# Editing a nanobody against the phosphocarrier protein HPr

The target is the bacterial phosphocarrier protein HPr: MQQKKAKKAKGSFKVKNEKGLHTRPSTELVKCSSTFNSRIHLYYRNYTVNAKSLLGILMLAAGRGAKIRIEAIGEDAMAAIDSILDLANNKFNIKY

The starting nanobody, numbered sequentially along its chain: QLQLQESGPGLVKPSETLSLTCTVSGGSVSSSGSESGWIRQPPGKGLEWIGDINSSGITNYNPSLENRVTISVDTSKNQFSLKLSSVTAADTAVYYCARAPLDERTGDASLVRGQGTLVTVSS

Predicted starting complex, target first:
């Protein structure tokens, strides 16, 4: 049996949304994260949450300017990081 | 109108299992796109996400607790539950059950939370 080593990717973004990671940006983040097979964690202050958990993301209480670190582990880890960073740069598709 | 009510013992001995149940009224625990989960607030500290379970039965747990946490659903009773094993005084907190829909259309989601129940871990 051959061992396969899972890919690992990391990134960070600052929250650009004026109201922070409120329910709508958080829902967009979960939607994006859930399309990937990788395990994806967000780190903010002393909190670690699963990026596929809406409740977890909401509990970060991340405001505008919060720096969120991301780690993805899995076969599609780099794609997951790239997609999440692009989404965050576009304010999670929220114009306000 | 969706309402959540926590129930369970308010006192748990160290090393034992904390067990809480959340009863859902005004909606179904199995509604598609919803998450059911638990958060807690230790005395004098901020809220801590414990974990959740979605309508497909997929669980997500706080990594710091995941080896001690089980979240499950009983659709026949319209309830979901928390079991936290091997408790210590550090697990003393107000525990809240909560629900949030998972909306694939990226629409609005409401976080609905129960009133909370204090669980004290003490000899």
């Amino acid at each position: 049996m051959q061992q396969k080593k899972a890919k690992k990717a990391k990134g960070s973004f600052k929250v650009k949304n004026e109201k922070g990671l409120h329910t709508r940006p958080s829902t967009e983040l979960v939607k994006c994260s859930s399309t990937f097979n990788s395990r994806i964690h967000l780190y903010y202050r002393n909190y670690t949450v699963n990026a596929k958990s809406l409740l977890g993301i909401l509990m970060l209480a991340a405001g505008r300017g919060a720096k969120i670190r991301i780690e993805a582990i899995g076969e599609d880890a780099m794609a997951a990081i790239d997609s999440i960073l692009d989404l965050a740069n576009n304010k999670f598709n929220i114009k306000y | 109108q969706l309402q959540l009510q926590e129930s369970g013992p308010g006192l748990v001995k160290p090393s034992e299992t904390l067990s809480l149940t959340c009863t859902v009224s005004g909606g179904s625990v199995s509604s598609s796109g919803s998450e059911s989960g638990w958060i807690r607030q230790p005395p004098g500290k901020g809220l801590e996400w414990i974990g959740d379970i979605n309508s497909s039965g997929i669980t997500n747990y706080n990594p710091s607790l995941e080896n001690r946490v089980t979240i499950s659903v009983d659709t026949s009773k319209n309830q979901f539950s928390l079991k936290l094993s091997s408790v210590t005084a550090a697990d003393t907190a107000v525990y809240y059950c909560a629900r949030a829909p998972l909306d694939e259309r990226t629409g609005d989601a409401s976080l609905v939370r129960g009133q909370g129940t204090l669980v004290t871990v003490s000899s």

All structures and binding outcomes here are computer predictions, not measurements.

## CDR3 and the target's helices

The first variant carries Asp108Gly in the binder's CDR3, where the aspartate has no consistent contact with HPr. It is expected to be a weaker binder than the starting design, and its position on the target is uncertain. No lost contact explains this, though glycine may make the loop too flexible.

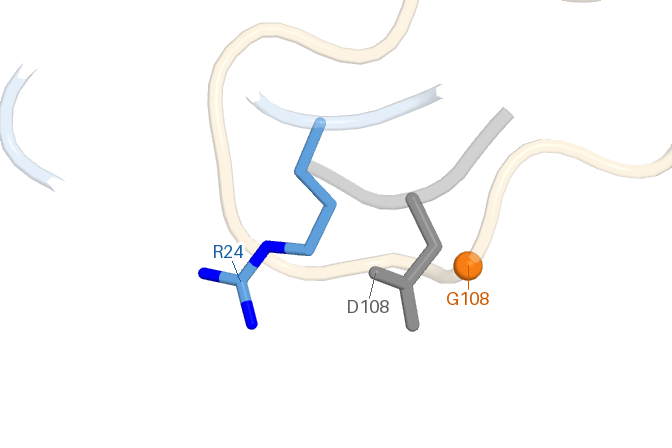
Asp108Gly overlaid on the earlier pose, with the old side chain in gray, the new residue in orange and target Arg24 in blue. Only one of the repeated predictions is pictured each time, with dashes for its possible hydrogen bonds; the discussion ignores those that don't recur across predictions.

Ala100Phe enlarges a binder residue that rests against target Leu54 and Leu55. The prediction is a weaker binder, with no dependable bound pose. Although the leucines offer a hydrophobic surface, there is probably too little room beside them for a phenyl ring.

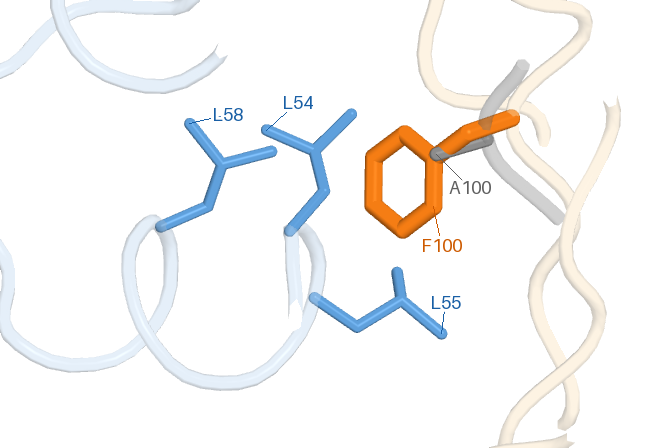
Ala100Phe overlaid on the earlier pose, with target Leu54, Leu55 and Leu58.

Glu104Gln removes the charge from a side chain that only grazes target Lys31. This variant is also expected to bind more weakly, and it cannot be placed reliably. So faint an original contact does not explain the result.

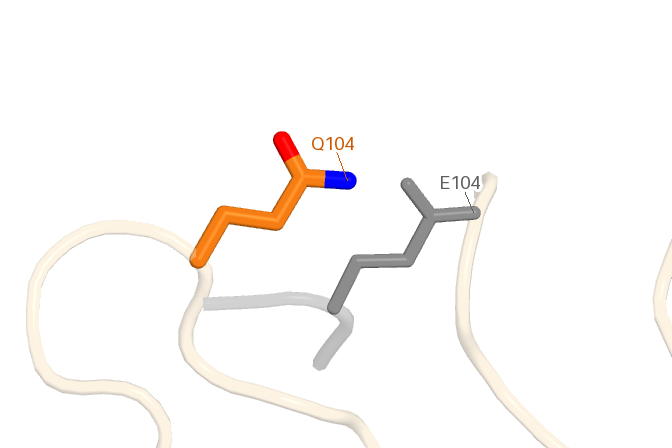
Glu104Gln overlaid on the earlier pose, with no target residue close enough to draw.

At the base of CDR3, Ala98Tyr replaces a methyl group that just reaches target Leu55. A weaker binder is expected. The modelled complex becomes uncertain, perhaps because tyrosine crowds the space that the leucine occupies.

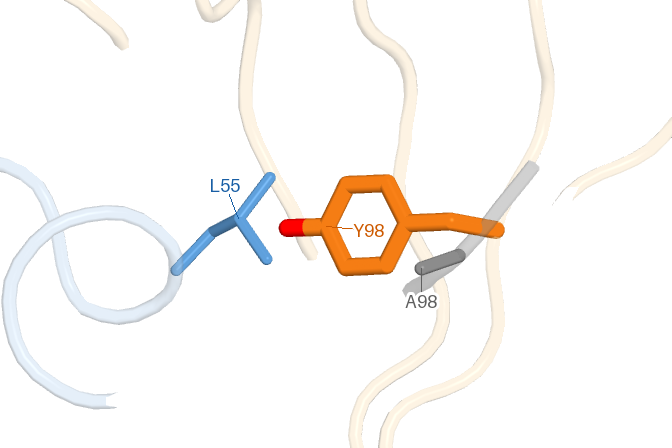
Ala98Tyr beside target Leu55.

Glu104Tyr puts an aromatic ring in place of the glutamate that brushes target Lys31. Predicted binding is about the same, so the starting sequence remains the best design so far. The tyrosine lies against target Thr27 and Lys31, and binder Glu35 gains contact with target Ser53, without evident benefit. Since tyrosine is also neutral, charge loss alone is unlikely to explain the glutamine result.

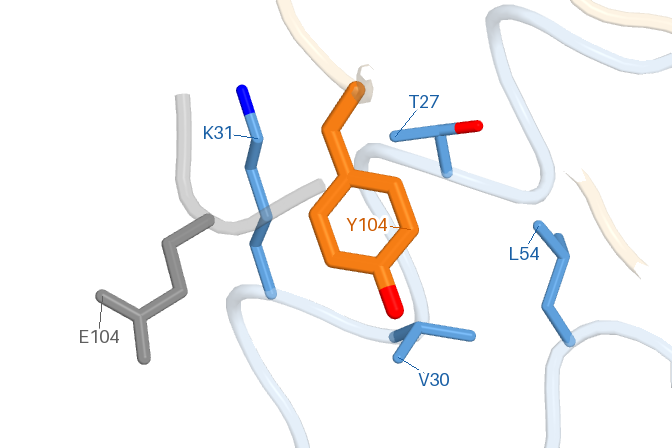
Glu104Tyr with target Thr27, Val30, Lys31 and Leu54, the earlier binder overlaid on the new pose.

Pro101His exchanges a CDR3 proline that lightly touches target Leu54. The variant is expected to be a stronger binder and becomes the best design so far, so His101 is carried forward. The histidine has no steady partner on HPr, but contacts appear elsewhere: binder Glu35 meets target Ser53, binder Ala98 settles against target Leu55, and the backbone of binder Gly46 hydrogen-bonds to target Tyr47. Releasing proline's backbone constraint may let the nanobody seat itself better.

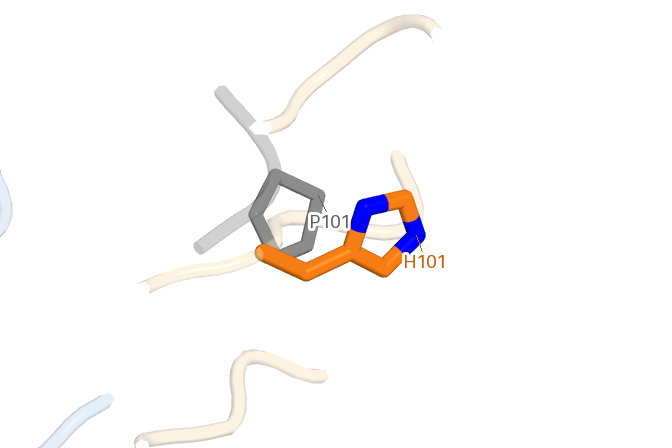
Pro101His, with no target residue near enough to show.

## CDR1 and CDR3 around the target's leucines

Gly37Arg introduces a long, charged side chain in CDR1, where glycine makes only glancing contact with target Leu55. Compared with the best design so far, it is expected to be a far weaker binder. No reliable pose emerges, plausibly because arginine fills the space needed by the target's hydrophobic helix.

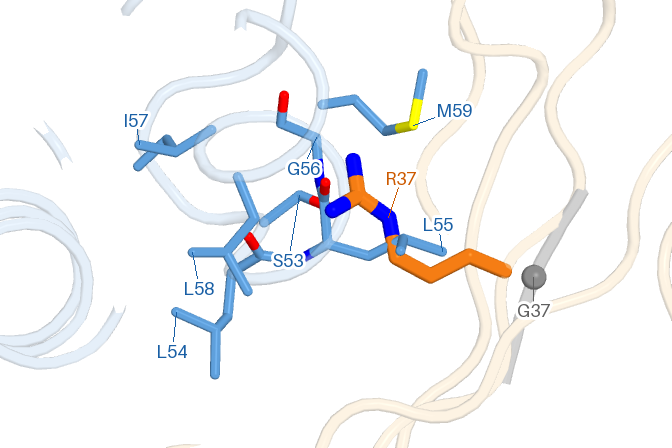
Gly37Arg overlaid on the earlier pose, with the target stretch from Ser53 to Met59.

Ala109Tyr changes a CDR3 residue that sits against target Thr23. The expected result is a weaker binder. Tyrosine keeps that contact and reaches target Leu54 and Leu58, but binder Glu35 loses target Ser53, binder Ala100 loses target Leu54, and the hydrogen bond from binder Gly46 to target Tyr47 disappears. The ring seems to win its local contacts by shifting the rest of the interface.

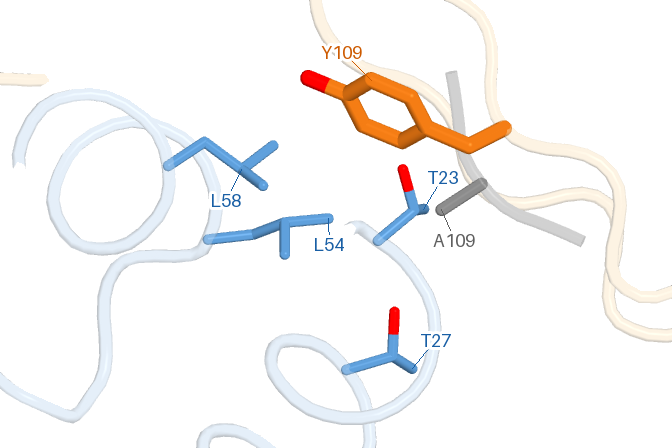
Ala109Tyr among target Thr23, Thr27, Leu54 and Leu58.

Ser36Trp alters a CDR1 position with no lasting target contact. This variant is expected to be a far stronger binder, and Trp36 joins His101 in the best design so far. Tryptophan makes no lasting contact either, so the contacts do not explain the gain. Antibody domains normally bury a conserved tryptophan here, and it may support the strand that presents binder Glu35 and Gly37 to HPr.

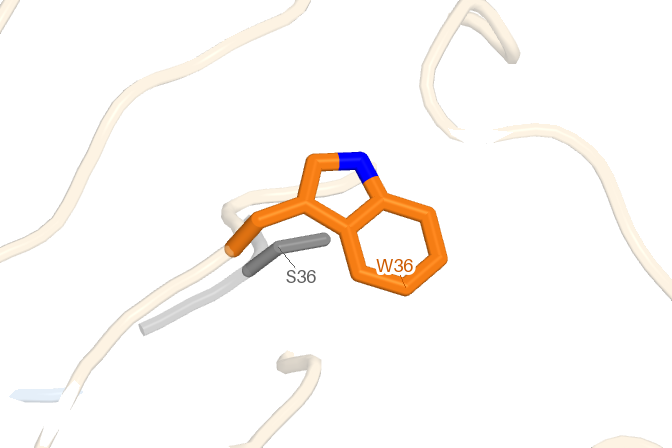
Ser36Trp, with no target residue within drawing range.

## CDR2 and the surface around target Ser53

Asp52Gln lengthens and neutralizes a CDR2 side chain that hydrogen-bonds to target Ser53. A far weaker binder is predicted. Glutamine still bonds to the serine and presses against it, yet binder Ile39, Glu48 and Asn60 lose touch with target Met59, Tyr47 and Ser53, respectively. Keeping the bond with a longer side chain probably pushes the partners out of alignment.

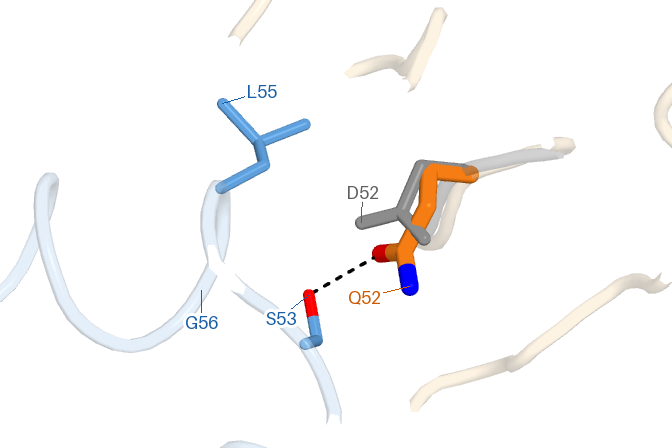
Asp52Gln facing target Ser53, Leu55 and Gly56.

Asn60Tyr replaces a CDR2 amide that hydrogen-bonds to target Asn50 and lies against both it and Ser53. The variant is expected to bind more strongly, and Tyr60 is kept in the best design so far. The hydrogen bond is gone, but the ring spans target Asn50, Lys52 and Ser53. Broader packing, perhaps along the lysine's hydrocarbon stem, appears to outweigh the lost polar interaction.

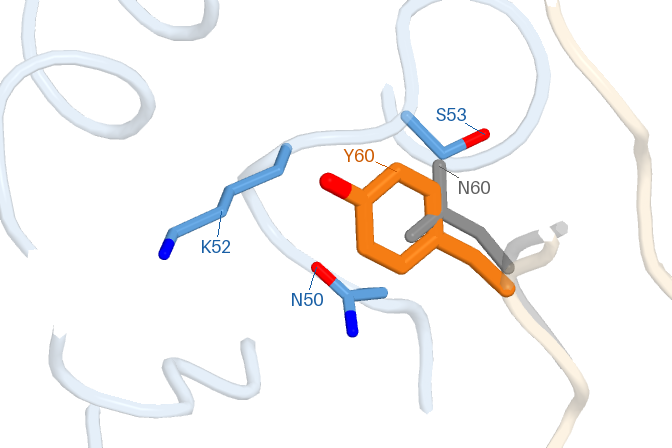
Asn60Tyr against target Asn50, Lys52 and Ser53.

Tyr60Glu swaps that ring, with its contacts to target Asn50, Lys52 and Ser53, for a carboxylate. This is expected to make a much weaker binder. Glutamate restores the hydrogen bond to Asn50 and still touches Ser53, but it loses Lys52 despite their opposite charges. The site seems to favor a flat ring, and partly burying a charge may add a cost.

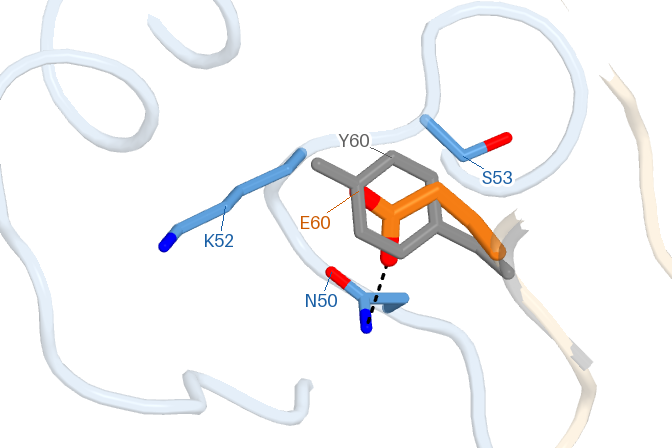
Tyr60Glu with target Asn50, Lys52 and Ser53.

## The helical face of the target

In CDR3, Leu102Phe changes a side chain lying across target Thr27 and Lys31. Expected binding is essentially unchanged, and leucine stays. Phenylalanine touches the same residues, which suggests that either hydrophobic group covers this patch adequately.

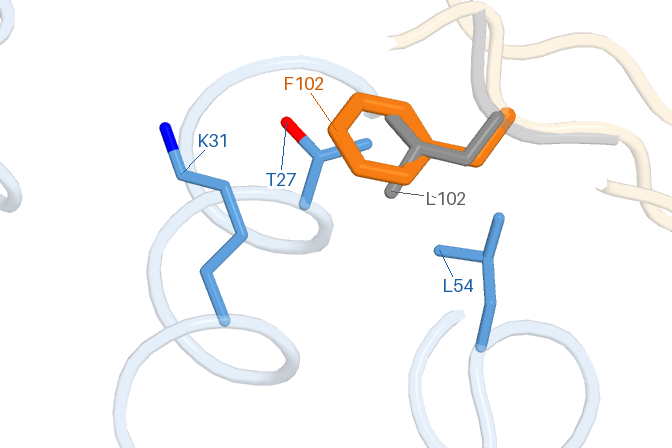
Leu102Phe near target Thr27, Lys31 and Leu54.

Gly37Val adds a compact, branched side chain where the CDR1 glycine skims target Leu55. The variant is expected to be a far weaker binder, and its bound arrangement is unresolved. Because valine and arginine both fare badly, the likely problem is space more than charge: the absence of a side chain may be what lets Leu55 fit.

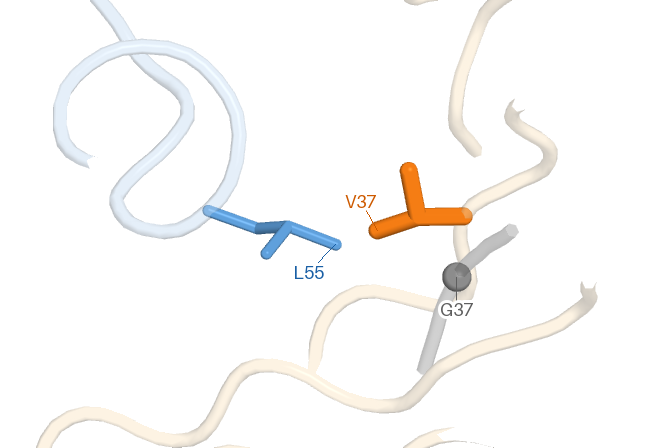
Gly37Val next to target Leu55.

## Polar contacts of CDR2 and CDR3

Tyr60His places a smaller ring where the binder's tyrosine meets target Asn50, Lys52 and Ser53. An equally good binder is expected, or nearly so, and tyrosine is retained. Histidine keeps Asn50 and Lys52 while giving up Ser53, supporting the idea that a ring reaching the lysine is what matters here.

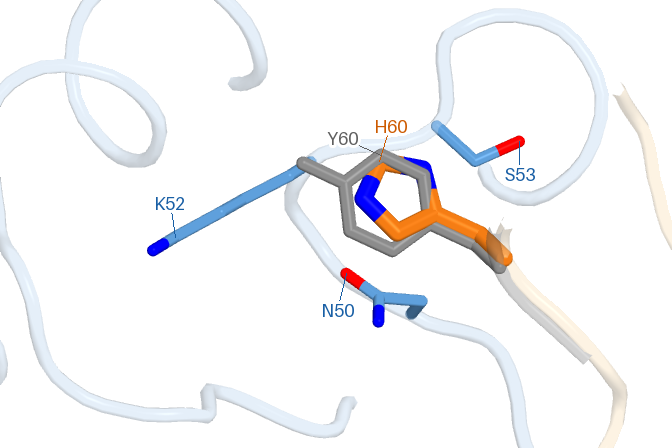
Tyr60His beside target Asn50, Lys52 and Ser53.

Asp108Tyr removes a CDR3 aspartate that, in the best design so far, forms a salt bridge with target Arg24. The variant is expected to bind about as well, and the edit is not carried forward. Tyrosine finds no steady contact, so the salt bridge appears dispensable. The earlier glycine result may therefore reflect loop flexibility, although that edit was made in a different background.

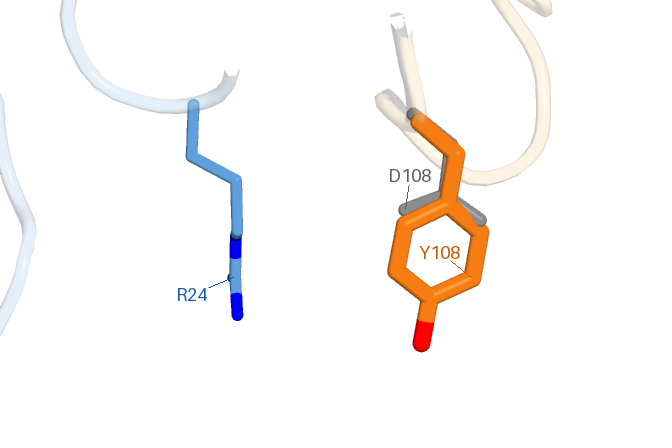
Asp108Tyr near target Arg24.

Asp52His puts a ring in place of the CDR2 aspartate, which here hydrogen-bonds to target Ser53 and touches Leu55. The prediction is a far weaker binder. Histidine bonds to and rests on Ser53 but no longer touches Leu55, while binder Ile39 loses target Met59 and binder Tyr60 loses target Ser53. As with glutamine, a larger residue seems to preserve the bond at the expense of the surrounding fit.

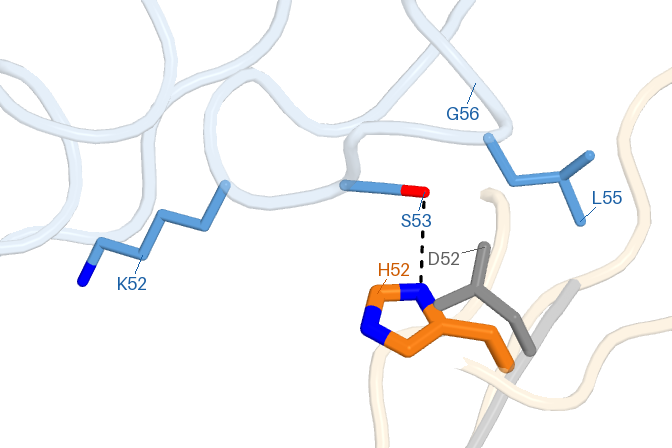
Asp52His with target Lys52, Ser53, Leu55 and Gly56.

Asp52Trp brings an indole to the same binder position, where aspartate contacts target Ser53 and Leu55. It is expected to be a far weaker binder, with no trustworthy pose. Every replacement tried here both adds bulk and removes charge, so crowding is a likely cause but cannot be separated from loss of the carboxylate.

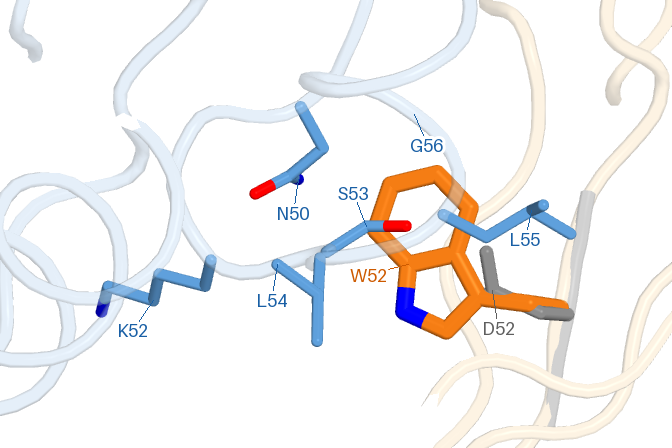
Asp52Trp overlaid on the earlier pose, with target Asn50 and Lys52 through Gly56.

## The whole interface

The best design overall is Ser36Trp/Asn60Tyr/Pro101His. It is expected to be a far stronger binder than the starting nanobody, and its interface is modelled with confidence.

Its sequence is: QLQLQESGPGLVKPSETLSLTCTVSGGSVSSSGSEWGWIRQPPGKGLEWIGDINSSGITYYNPSLENRVTISVDTSKNQFSLKLSSVTAADTAVYYCARAHLDERTGDASLVRGQGTLVTVSS

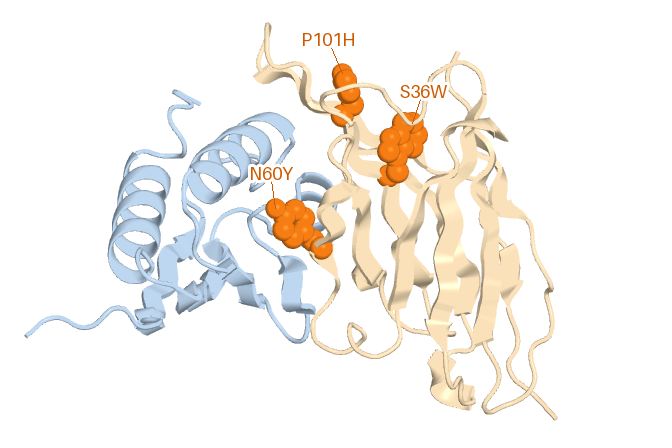
The final complex, with HPr in pale blue, the nanobody in pale orange and the Ser36Trp/Asn60Tyr/Pro101His side chains as orange spheres.

The predictions favor a binder that fits closely around the target's Ser53 and the hydrophobic helix bearing Leu54, Leu55 and Met59. Binder Glu35 hydrogen-bonds to the backbone of those leucines, binder Trp49 spreads over target residues from Val49 to Met59, and binder Ile39 and Leu47 also meet Met59. These positions are never edited, so their importance is inferred from contacts alone.

Among the edited binder positions, the predictions favor a short aspartate at 52 to bond with target Ser53, and a tyrosine or histidine ring at 60 against target Asn50 and Lys52. They also favor tryptophan at 36 and histidine at 101, which probably act through the nanobody's own shape. Position 102 accepts leucine or phenylalanine, and 104 and 108 tolerate tyrosine without gain.

The changes to avoid, on these predictions, are adding a side chain at binder Gly37, putting aromatic rings at Ala98, Ala100 or Ala109, enlarging Asp52, and introducing glutamate at 60, glutamine at 104 or glycine at 108. Around this target's leucines, leaving room appears to matter more than adding hydrophobic bulk.